# Fitting a minibinder to a kinase helix

A protein surface that mixes oily side chains with charged ones poses a chemical problem. Covering hydrocarbon is generally favorable, but stripping water from a charge costs energy unless a partner takes its place. Our target, a protein kinase domain-containing protein from Streptomyces, offers such a mixture along a helix and its neighboring loops.

Target sequence: MIQPLPPGRARLTGPYQLLGLLGAGGMGEVFLARPAAGPSALVALKTVRPDLDLDDGFRVRFRREIAAAEAVRSPHTAALVGGDASARLPWLATEYVPGPSLAEAVARGGPLPEPVVRALGAGLALALADMHAVRVLHRDLKPGNVLLGPDGPKVIDFGIA

Starting 80-residue minibinder: SYEGWYVNISNATIVKIFKEYVKEYFKQGGDNGEVIRFLKQIIKLLKKFSKPDDDLEKLFKSLKKLAKKYLKKIDDDDDD

Folding the sequences together gives this model.
């Protein structure tokens, strides 16, 4: 579900033009975005609210998230496109996965159909295997961190503590 | 709709995928406790979002059995 940009939000973050809001929570926001120049491929861009005071601990966690996204290669995770933890507003761009989170899907439609639960189980197992192959363990596996994409589930936000 | 997904994934296929995950994890010197925790989290998540009358109980039992192989023994698991 794509919402309008927050009022007063700058339209550029790093090399990306923000198009809409995909989600907000905690200290950050996730936007639908596209490159300001060059080929137009949609991304999900995670960044912080511009009015937040950033501490070094936040930048360390953001850097770890970028490193995890860079290391993991899986059809069941969102692939890293780019990121910069040292920018004034840190940001992380991954491929855009059209579809709701598992939390959103169940809130709207109730329990999932049995074949979908099986496919979800298989996809999550494959995602975990691919993450573990590069020594990344998801420590915050929850319904909001699973997107229901057109080709299967995708794990996002690697839960790095 | 979920039309781009697997349509009919058997319990055996899902368990095989989880077995391969566990094998790869330990080949790389992984921590038993973390694998067991993640397997339990996945089972809990899938169970939460399935219907009570779905024929998934055999799958959940099989995944729980897989997780228990790598858990330190407790009194209710001493028959392993």
């Amino acid at each position: 579900m794509i919402q309008p940009l927050p009022p007063g939000r700058a339209r550029l973050t790093g090399p990306y033009q923000l198009l809409g809001l995909l989600g907000a929570g905690g200290m950050g926001e996730v936007f639908l975005a596209r490159p300001a120049a060059g080929p137009s491929a949609l991304v999900a861009l995670k960044t912080v609210r511009p009015d937040l005071d950033l501490d070094d601990g936040f930048r360390v966690r953001f850097r770890r998230e970028i490193a995890a996204a860079e290391a993991v290669r899986s059809p069941h995770t969102a692939a890293l496109v780019g990121g910069d933890a040292s920018a004034r507003l840190p940001w992380l761009a991954t491929e855009y996965v059209p579809g709701p989170s598992l939390a959103e899907a169940v809130a709207r439609g109730g329990p999932l159909p049995e074949p979908v639960v099986r496919a979800l189980g298989a996809g999550l197992a494959l995602a975990l295997a691919d993450m573990h192959a590069v020594r990344v363990l998801h420590r915050d596996l929850k319904p909001g961190n699973v997107l229901l994409g057109p080709d299967g589930p995708k794990v996002i936000d690697f839960g790095i503590a | 709709s979920y039309e781009g997904w697997y349509v009919n994934i058997s319990n055996a296929t899902i368990v095989k995928i989880f077995k391969e995950y566990v094998k790869e994890y330990f080949k790389q010197g992984g921590d038993n406790g973390e694998v067991i925790r993640f397997l339990k989290q996945i089972i809990k998540l899938l169970k939460k979002f399935s219907k009570p009358d779905d024929d998934l109980e055999k799958l959940f039992k099989s995944l729980k059995k897989l997780a228990k192989k790598y858990l330190k023994k407790i009194d209710d698991d001493d028959d392993d």

Every structure and binding outcome here is computed, and none is measured. Each round mutates the reference, meaning the best binder so far.

## Round 1: N11E/I14Y/K51M

Q: Binder Asn11 hydrogen-bonds to target Arg118, Ile14 packs against that arginine, and Lys51 meets target Pro111. Does the N11E/I14Y/K51M variant retain less affinity than the reference?

A: Yes, it is predicted to retain less. No reliable pose emerges to explain why, though tyrosine may be too bulky for position 14.

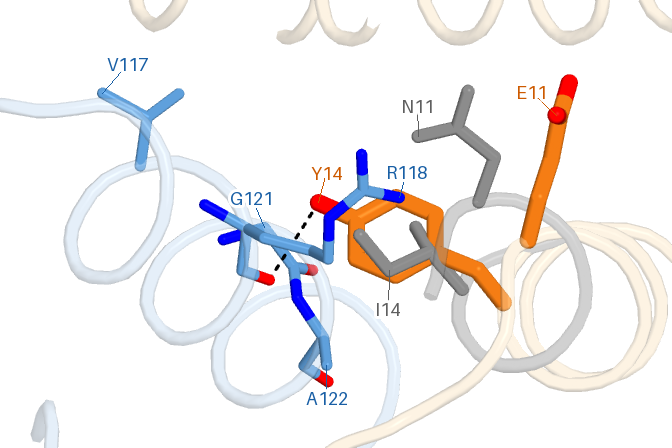
I14Y and N11E near target Val117, Arg118 and Ala122, with old side chains gray, new ones orange and target residues blue. The close-ups each come from a single predicted structure, whose polar contacts are dashed; only those that persist from model to model count as bonds in the text.

## Round 2: N11A/F18L/E24R

Q: Binder Asn11 bonds to target Arg118, Phe18 covers target Ala125, and Glu24 grazes target His132. Is this a worse binder after N11A/F18L/E24R?

A: Yes, its predicted binding is far worse, and its placement is uncertain. Losing a hydrogen bond and an aromatic ring could both contribute.

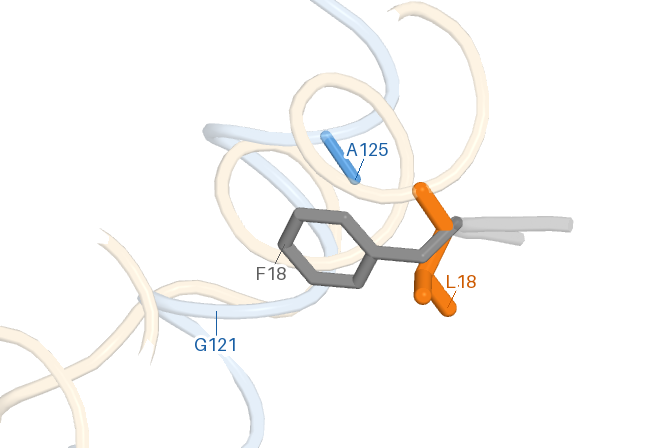
F18L laid onto the earlier pose, beside target Gly121 and Ala125.

## Round 3: Y2W/Y6G/F49V

Q: In the binder's opening loop, Tyr2 contacts target Val116 and Leu148, while Tyr6 brushes target Ala119. In its second helix, Phe49 meets target Leu102, Val106, Leu112 and Pro143. Is Y2W/Y6G/F49V a poorer binder?

A: No, it is predicted to be far better and becomes the reference. Trp2 adds target Leu112. Val49 gives up target Pro143 but keeps its backbone hydrogen bond with target Leu112, and binder Leu45 gains target Leu124 and Leu141. A larger ring and a smaller helix residue may fit together better, but no single mutation can be credited.

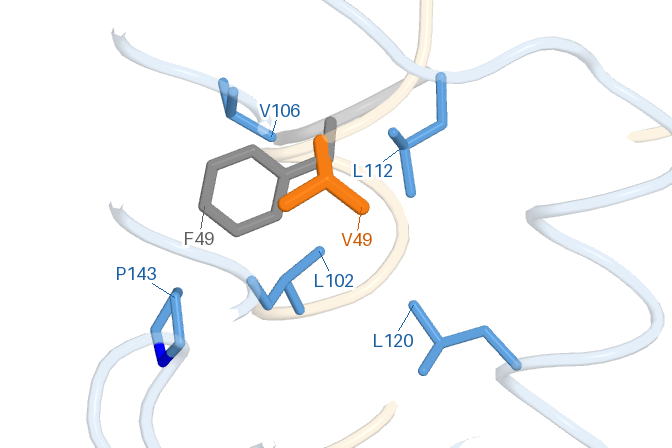
F49V among target Leu102, Val106, Leu112 and Pro143.

## Round 4: I14K/L45A/L56V

Q: Binder Ile14 rests on target Arg118, and Leu56 on target Glu114 and Val117. Leu45 reaches target Leu102, Leu124 and the Leu141–Pro143 loop. Is I14K/L45A/L56V harmful or helpful?

A: Very harmful, according to the prediction, which yields no dependable pose. Trimming both leucines probably removes hydrophobic packing, while lysine brings positive charge toward an arginine.

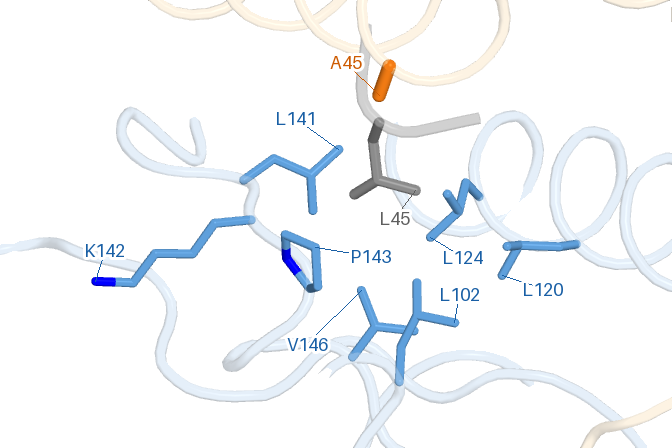
L45A laid onto the earlier pose, near target Leu102, Leu124 and Leu141.

## Round 5: I14V

Q: Ile14, in the binder's first helix, leans on target Arg118. Is the I14V variant a stronger binder?

A: Yes, it is predicted to be stronger and is carried forward. Valine keeps the same partner, so the contacts don't explain the gain. The shorter side chain may simply fit more comfortably.

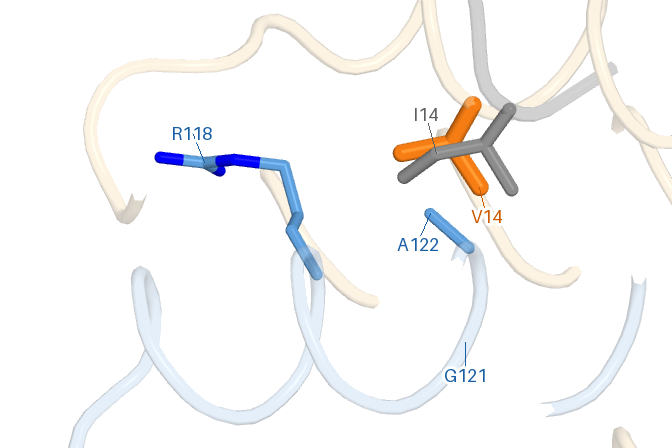
I14V beside target Arg118, Gly121 and Ala122.

## Round 6: V14I/I42Y/S50E

Q: Binder Val14 touches target Arg118, Ile42 sits against target Leu124 and Leu128, and Ser50 meets target Val117. What does V14I/I42Y/S50E do to target engagement?

A: Much weaker engagement is predicted. Tyr42 leaves the leucines and hydrogen-bonds to the target backbone at Val117 and Gly121. Ile14 moves to target Ala122 and Ala125, and Glu50 has no lasting contact. The new bonds apparently cannot repay the disturbed packing.

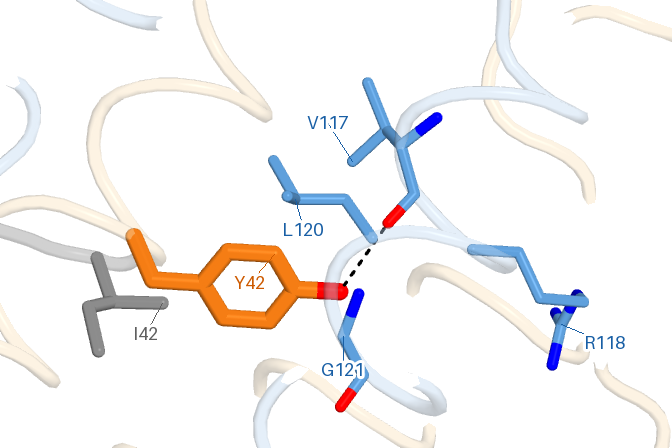
I42Y near target Val117, Leu120 and Gly121, with the old binder laid onto the new pose.

## Round 7: W5D

Q: Binder Trp5 nestles among target Val116, Ala119, Leu120, Leu148 and Asp151–Pro153, hydrogen-bonding to the backbone of target Gly149. Does W5D retain less affinity?

A: Yes, far less in the model. Asp5 finds no steady partner, the pose shifts, and binder Trp2 takes over some vacated contacts. A small, charged group is probably a poor substitute for an indole on this largely nonpolar patch.

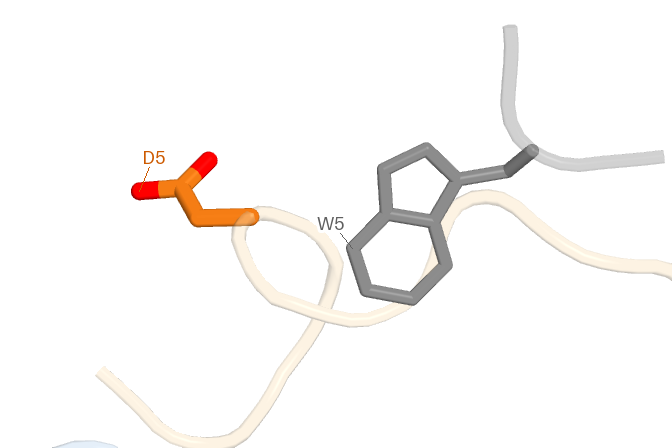
W5D, with the old binder laid onto the new pose and no target residue close enough to draw.

## Round 8: G4Q/F38L/V49Y

Q: Binder Gly4 skims target Pro150 and Asp151, Phe38 covers target Leu128, His132 and Leu137, and Val49 contacts target Leu102 and Val106. Is this a worse binder after G4Q/F38L/V49Y?

A: No, predicted binding is about the same, so the reference stays. Gln4 makes no stable contact, Leu38 keeps only target Leu137, and Tyr49 adds target Pro143. Gains and losses may cancel.

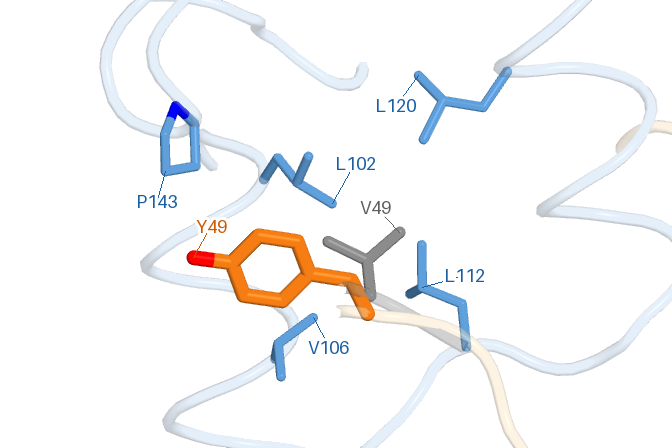
V49Y among target Leu102, Val106, Leu112 and Pro143.

## Round 9: S10T/L45I/S50A

Q: Binder Ser10 grazes target Arg118, Leu45 spans target Leu102, Leu124 and Leu141–Pro143, and Ser50 touches target Val117. Is S10T/L45I/S50A a poorer binder?

A: No, it is modelled as better and becomes the reference. Ile45 keeps just the target's Leu141–Pro143 loop, while Thr10 and Ala50 keep their partners. Binder Trp2 gains target Pro100 and Ala105. Alanine may suit a valine neighbor better than polar serine does, though its effect isn't isolated.

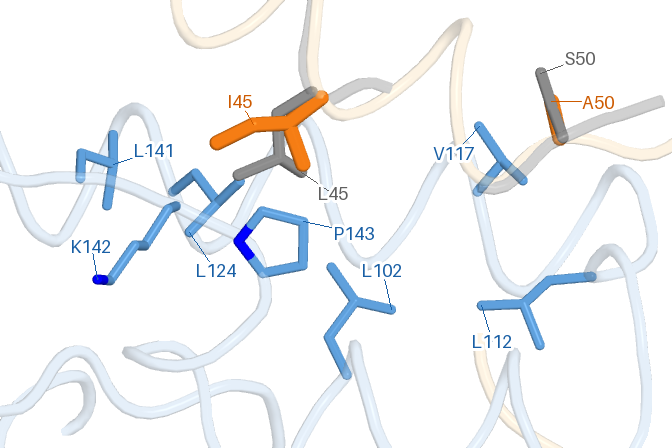
L45I and S50A with target Val117, Leu141, Lys142 and Pro143.

## Round 10: K16A/E34I/D55N

Q: Binder Lys16 has no steady target contact, Glu34 brushes target Leu137, and Asp55 lies near the like-charged target Glu114. Is K16A/E34I/D55N harmful or helpful?

A: Neither, by prediction, and it is not kept. Ile34 packs against the leucine, Asn55 hydrogen-bonds to the glutamate, and Ala16 stays unengaged. Binder Trp2 loses its newest contacts, perhaps offsetting those gains.

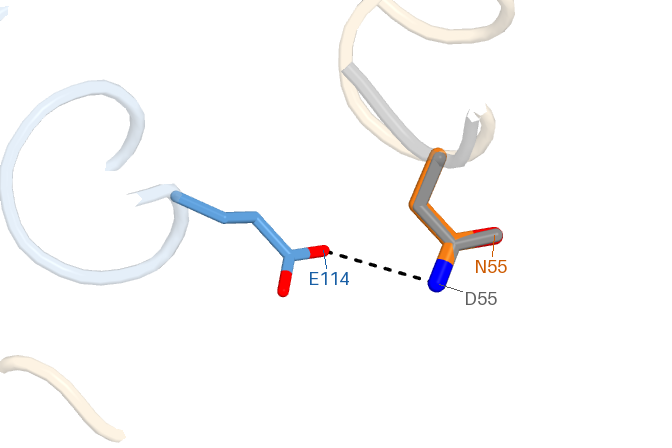
D55N beside target Glu114.

## Round 11: D53S

Q: Binder loop residue Asp53 presses against target Glu114, acid against acid. Is D53S a stronger binder?

A: No, it is expected to bind about as well, and the reference stands. Ser53 trades repulsion for a hydrogen bond, but water may soften both interactions.

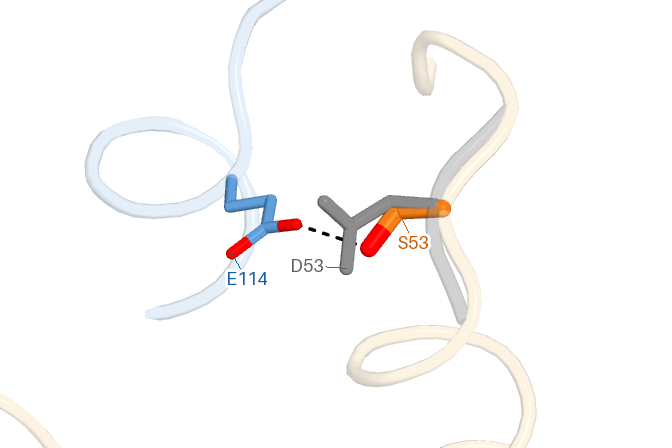
D53S beside target Glu114.

## Round 12: S62D

Q: Ser62, in the binder's third helix, has no regular target partner. What follows for engagement from S62D?

A: No change is predicted, so serine stays. Asp62 also lacks a partner, which probably explains the indifference.

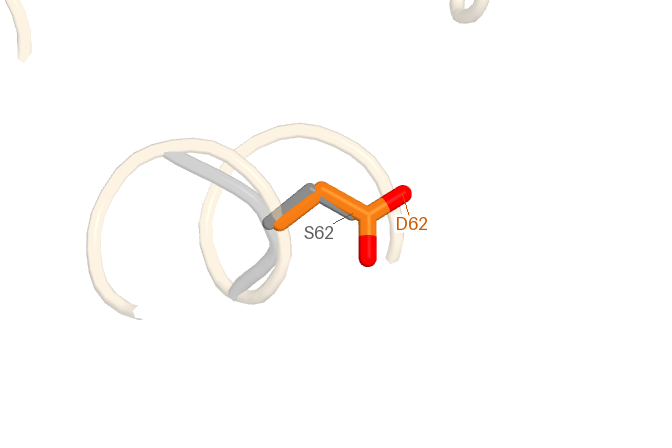
S62D, with no target residue near enough to draw.

## Round 13: T10M/N11G/I45L

Q: Binder Thr10 and Asn11 lightly touch target Arg118, and Ile45 lies along target Leu141–Pro143. Does T10M/N11G/I45L retain less affinity?

A: Yes, far less is predicted. Leu45 regains target Leu102 and Leu124, but binder positions 9, 10 and 11 all lose the arginine. Leucine served in earlier references, so flexible glycine loosening the start of the first helix is a plausible, unproven contributor.

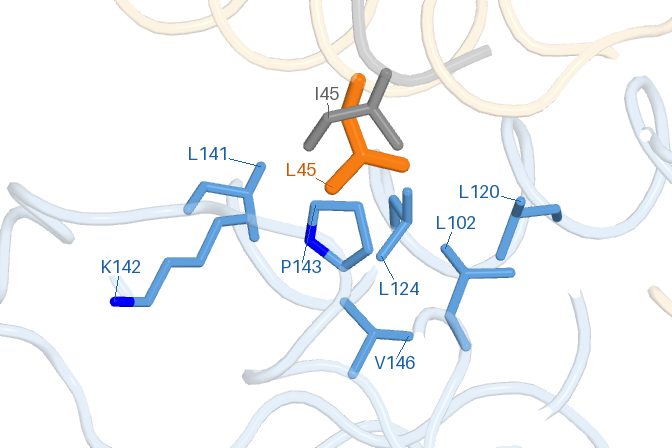
I45L among target Leu102, Leu124, Leu141 and Pro143.

## Round 14: V7S/D53A/L56Y

Q: Binder Val7 skims target Pro115, Asp53 abuts target Glu114, and Leu56 contacts target Glu114 and Val117. Is this a worse binder after V7S/D53A/L56Y?

A: Yes, computed binding is far worse. Ser7 still skims the proline, Ala53 disengages, and Tyr56 hydrogen-bonds to the target's Leu112–Glu114 backbone. Binder Phe60 loses target Val117, suggesting that the larger ring disrupts nearby packing.

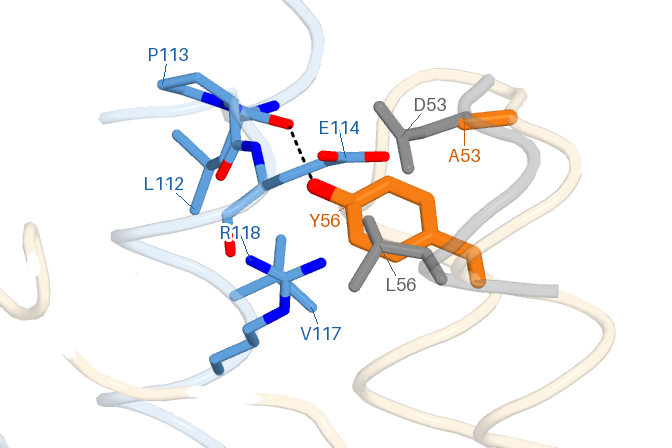
L56Y and D53A near target Leu112, Pro113, Glu114 and Val117.

## Round 15: Q28I/Q41V/D53Y

Q: Binder Gln28 grazes target His132, Ala133 and Arg135, Gln41 hydrogen-bonds to the backbone of target Leu141, and Asp53 meets target Glu114. Is Q28I/Q41V/D53Y a poorer binder?

A: No, it is predicted to be equivalent and is set aside. Ile28 settles against target His132 and Arg135, and Tyr53 removes a repulsion, but Val41 loses the hydrogen bond. These effects may balance.

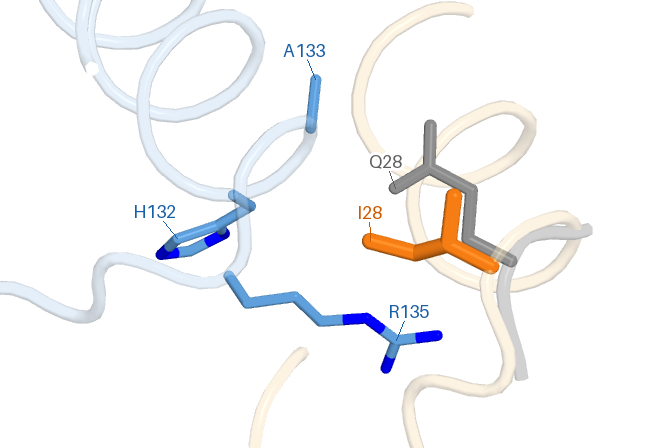
Q28I beside target His132, Ala133 and Arg135.

## Round 16: D78E

Q: Asp78, in the binder's acidic tail, makes no lasting target contact. Is D78E harmful or helpful?

A: Neither, in the model, so the reference is unchanged. Glu78 keeps the charge and remains unengaged, presumably leaving little to alter.

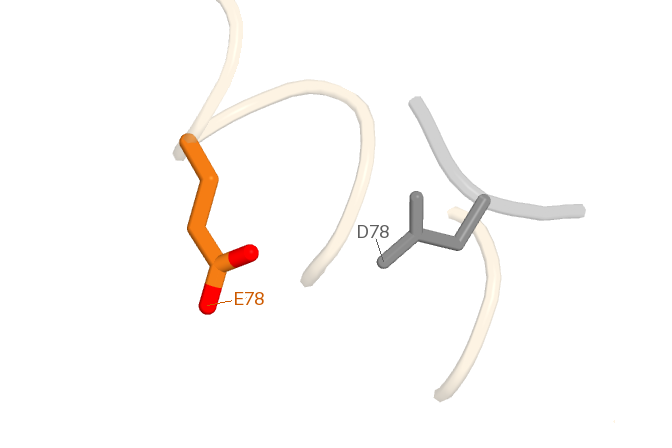
D78E, with the old binder laid onto the new pose and no target residue within drawing range.

## Round 17: N11D/I45W/D53R

Q: Binder Asn11 brushes target Arg118, Ile45 rests on target Leu141–Pro143, and Asp53 faces target Glu114. Is N11D/I45W/D53R a stronger binder?

A: No, it is predicted to be much weaker. Salt bridges join Asp11 to target Arg118 and Arg53 to target Glu114, but Asp11 also approaches that glutamate. Trp45 reaches no new partners. Its bulk and the added repulsion may outweigh the bridges.

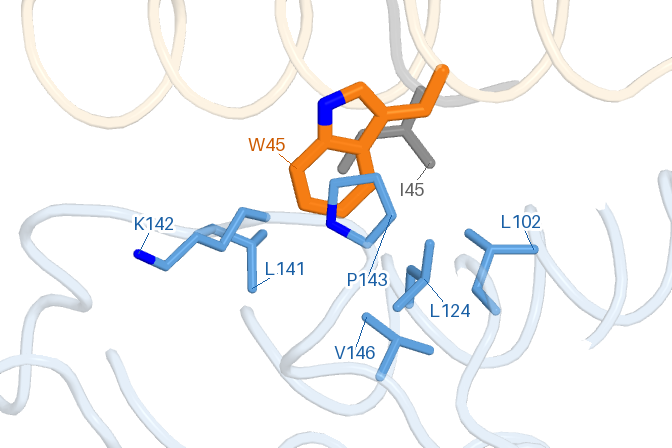
I45W near target Leu141, Lys142 and Pro143.

## What this target wants

The best design is the round 9 reference, carrying Y2W/Y6G/S10T/I14V/L45I/F49V/S50A. It is predicted to bind far better than the start, with a confidently modelled interface.

Final sequence: SWEGWGVNITNATVVKIFKEYVKEYFKQGGDNGEVIRFLKQIIKILKKVAKPDDDLEKLFKSLKKLAKKYLKKIDDDDDD

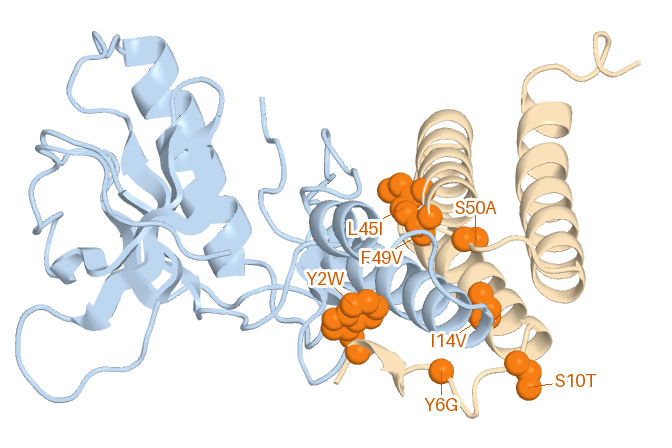
The final complex, with the target pale blue, the binder pale orange and side chains that differ from the start as orange spheres.

The predictions favor hydrophobic side chains of the right size. In the binder's opening loop, that means large aromatics around target Val116 and Leu148: Trp5 has direct support, while Trp2 arrives with other mutations. Against target Arg118, they prefer valine to isoleucine at binder position 14, with nearby Phe18 covering target Ala125.

Along the binder's second helix and beyond, they favor aliphatic residues: Ile42, Ile45, Val49, Ala50 and Leu56. That evidence comes from combined mutations, and position 49 also accepts tyrosine in one combination.

The predictions argue against aspartate at binder position 5 and, less directly, against tyrosine at 14, 42 or 56, and alanine or tryptophan at 45. Every variant replacing binder Asn11 also fares worse, though none changes it alone. New hydrogen bonds or salt bridges to target Glu114 bring no predicted improvement in these variants, so preserving the nonpolar fit looks like the better priority.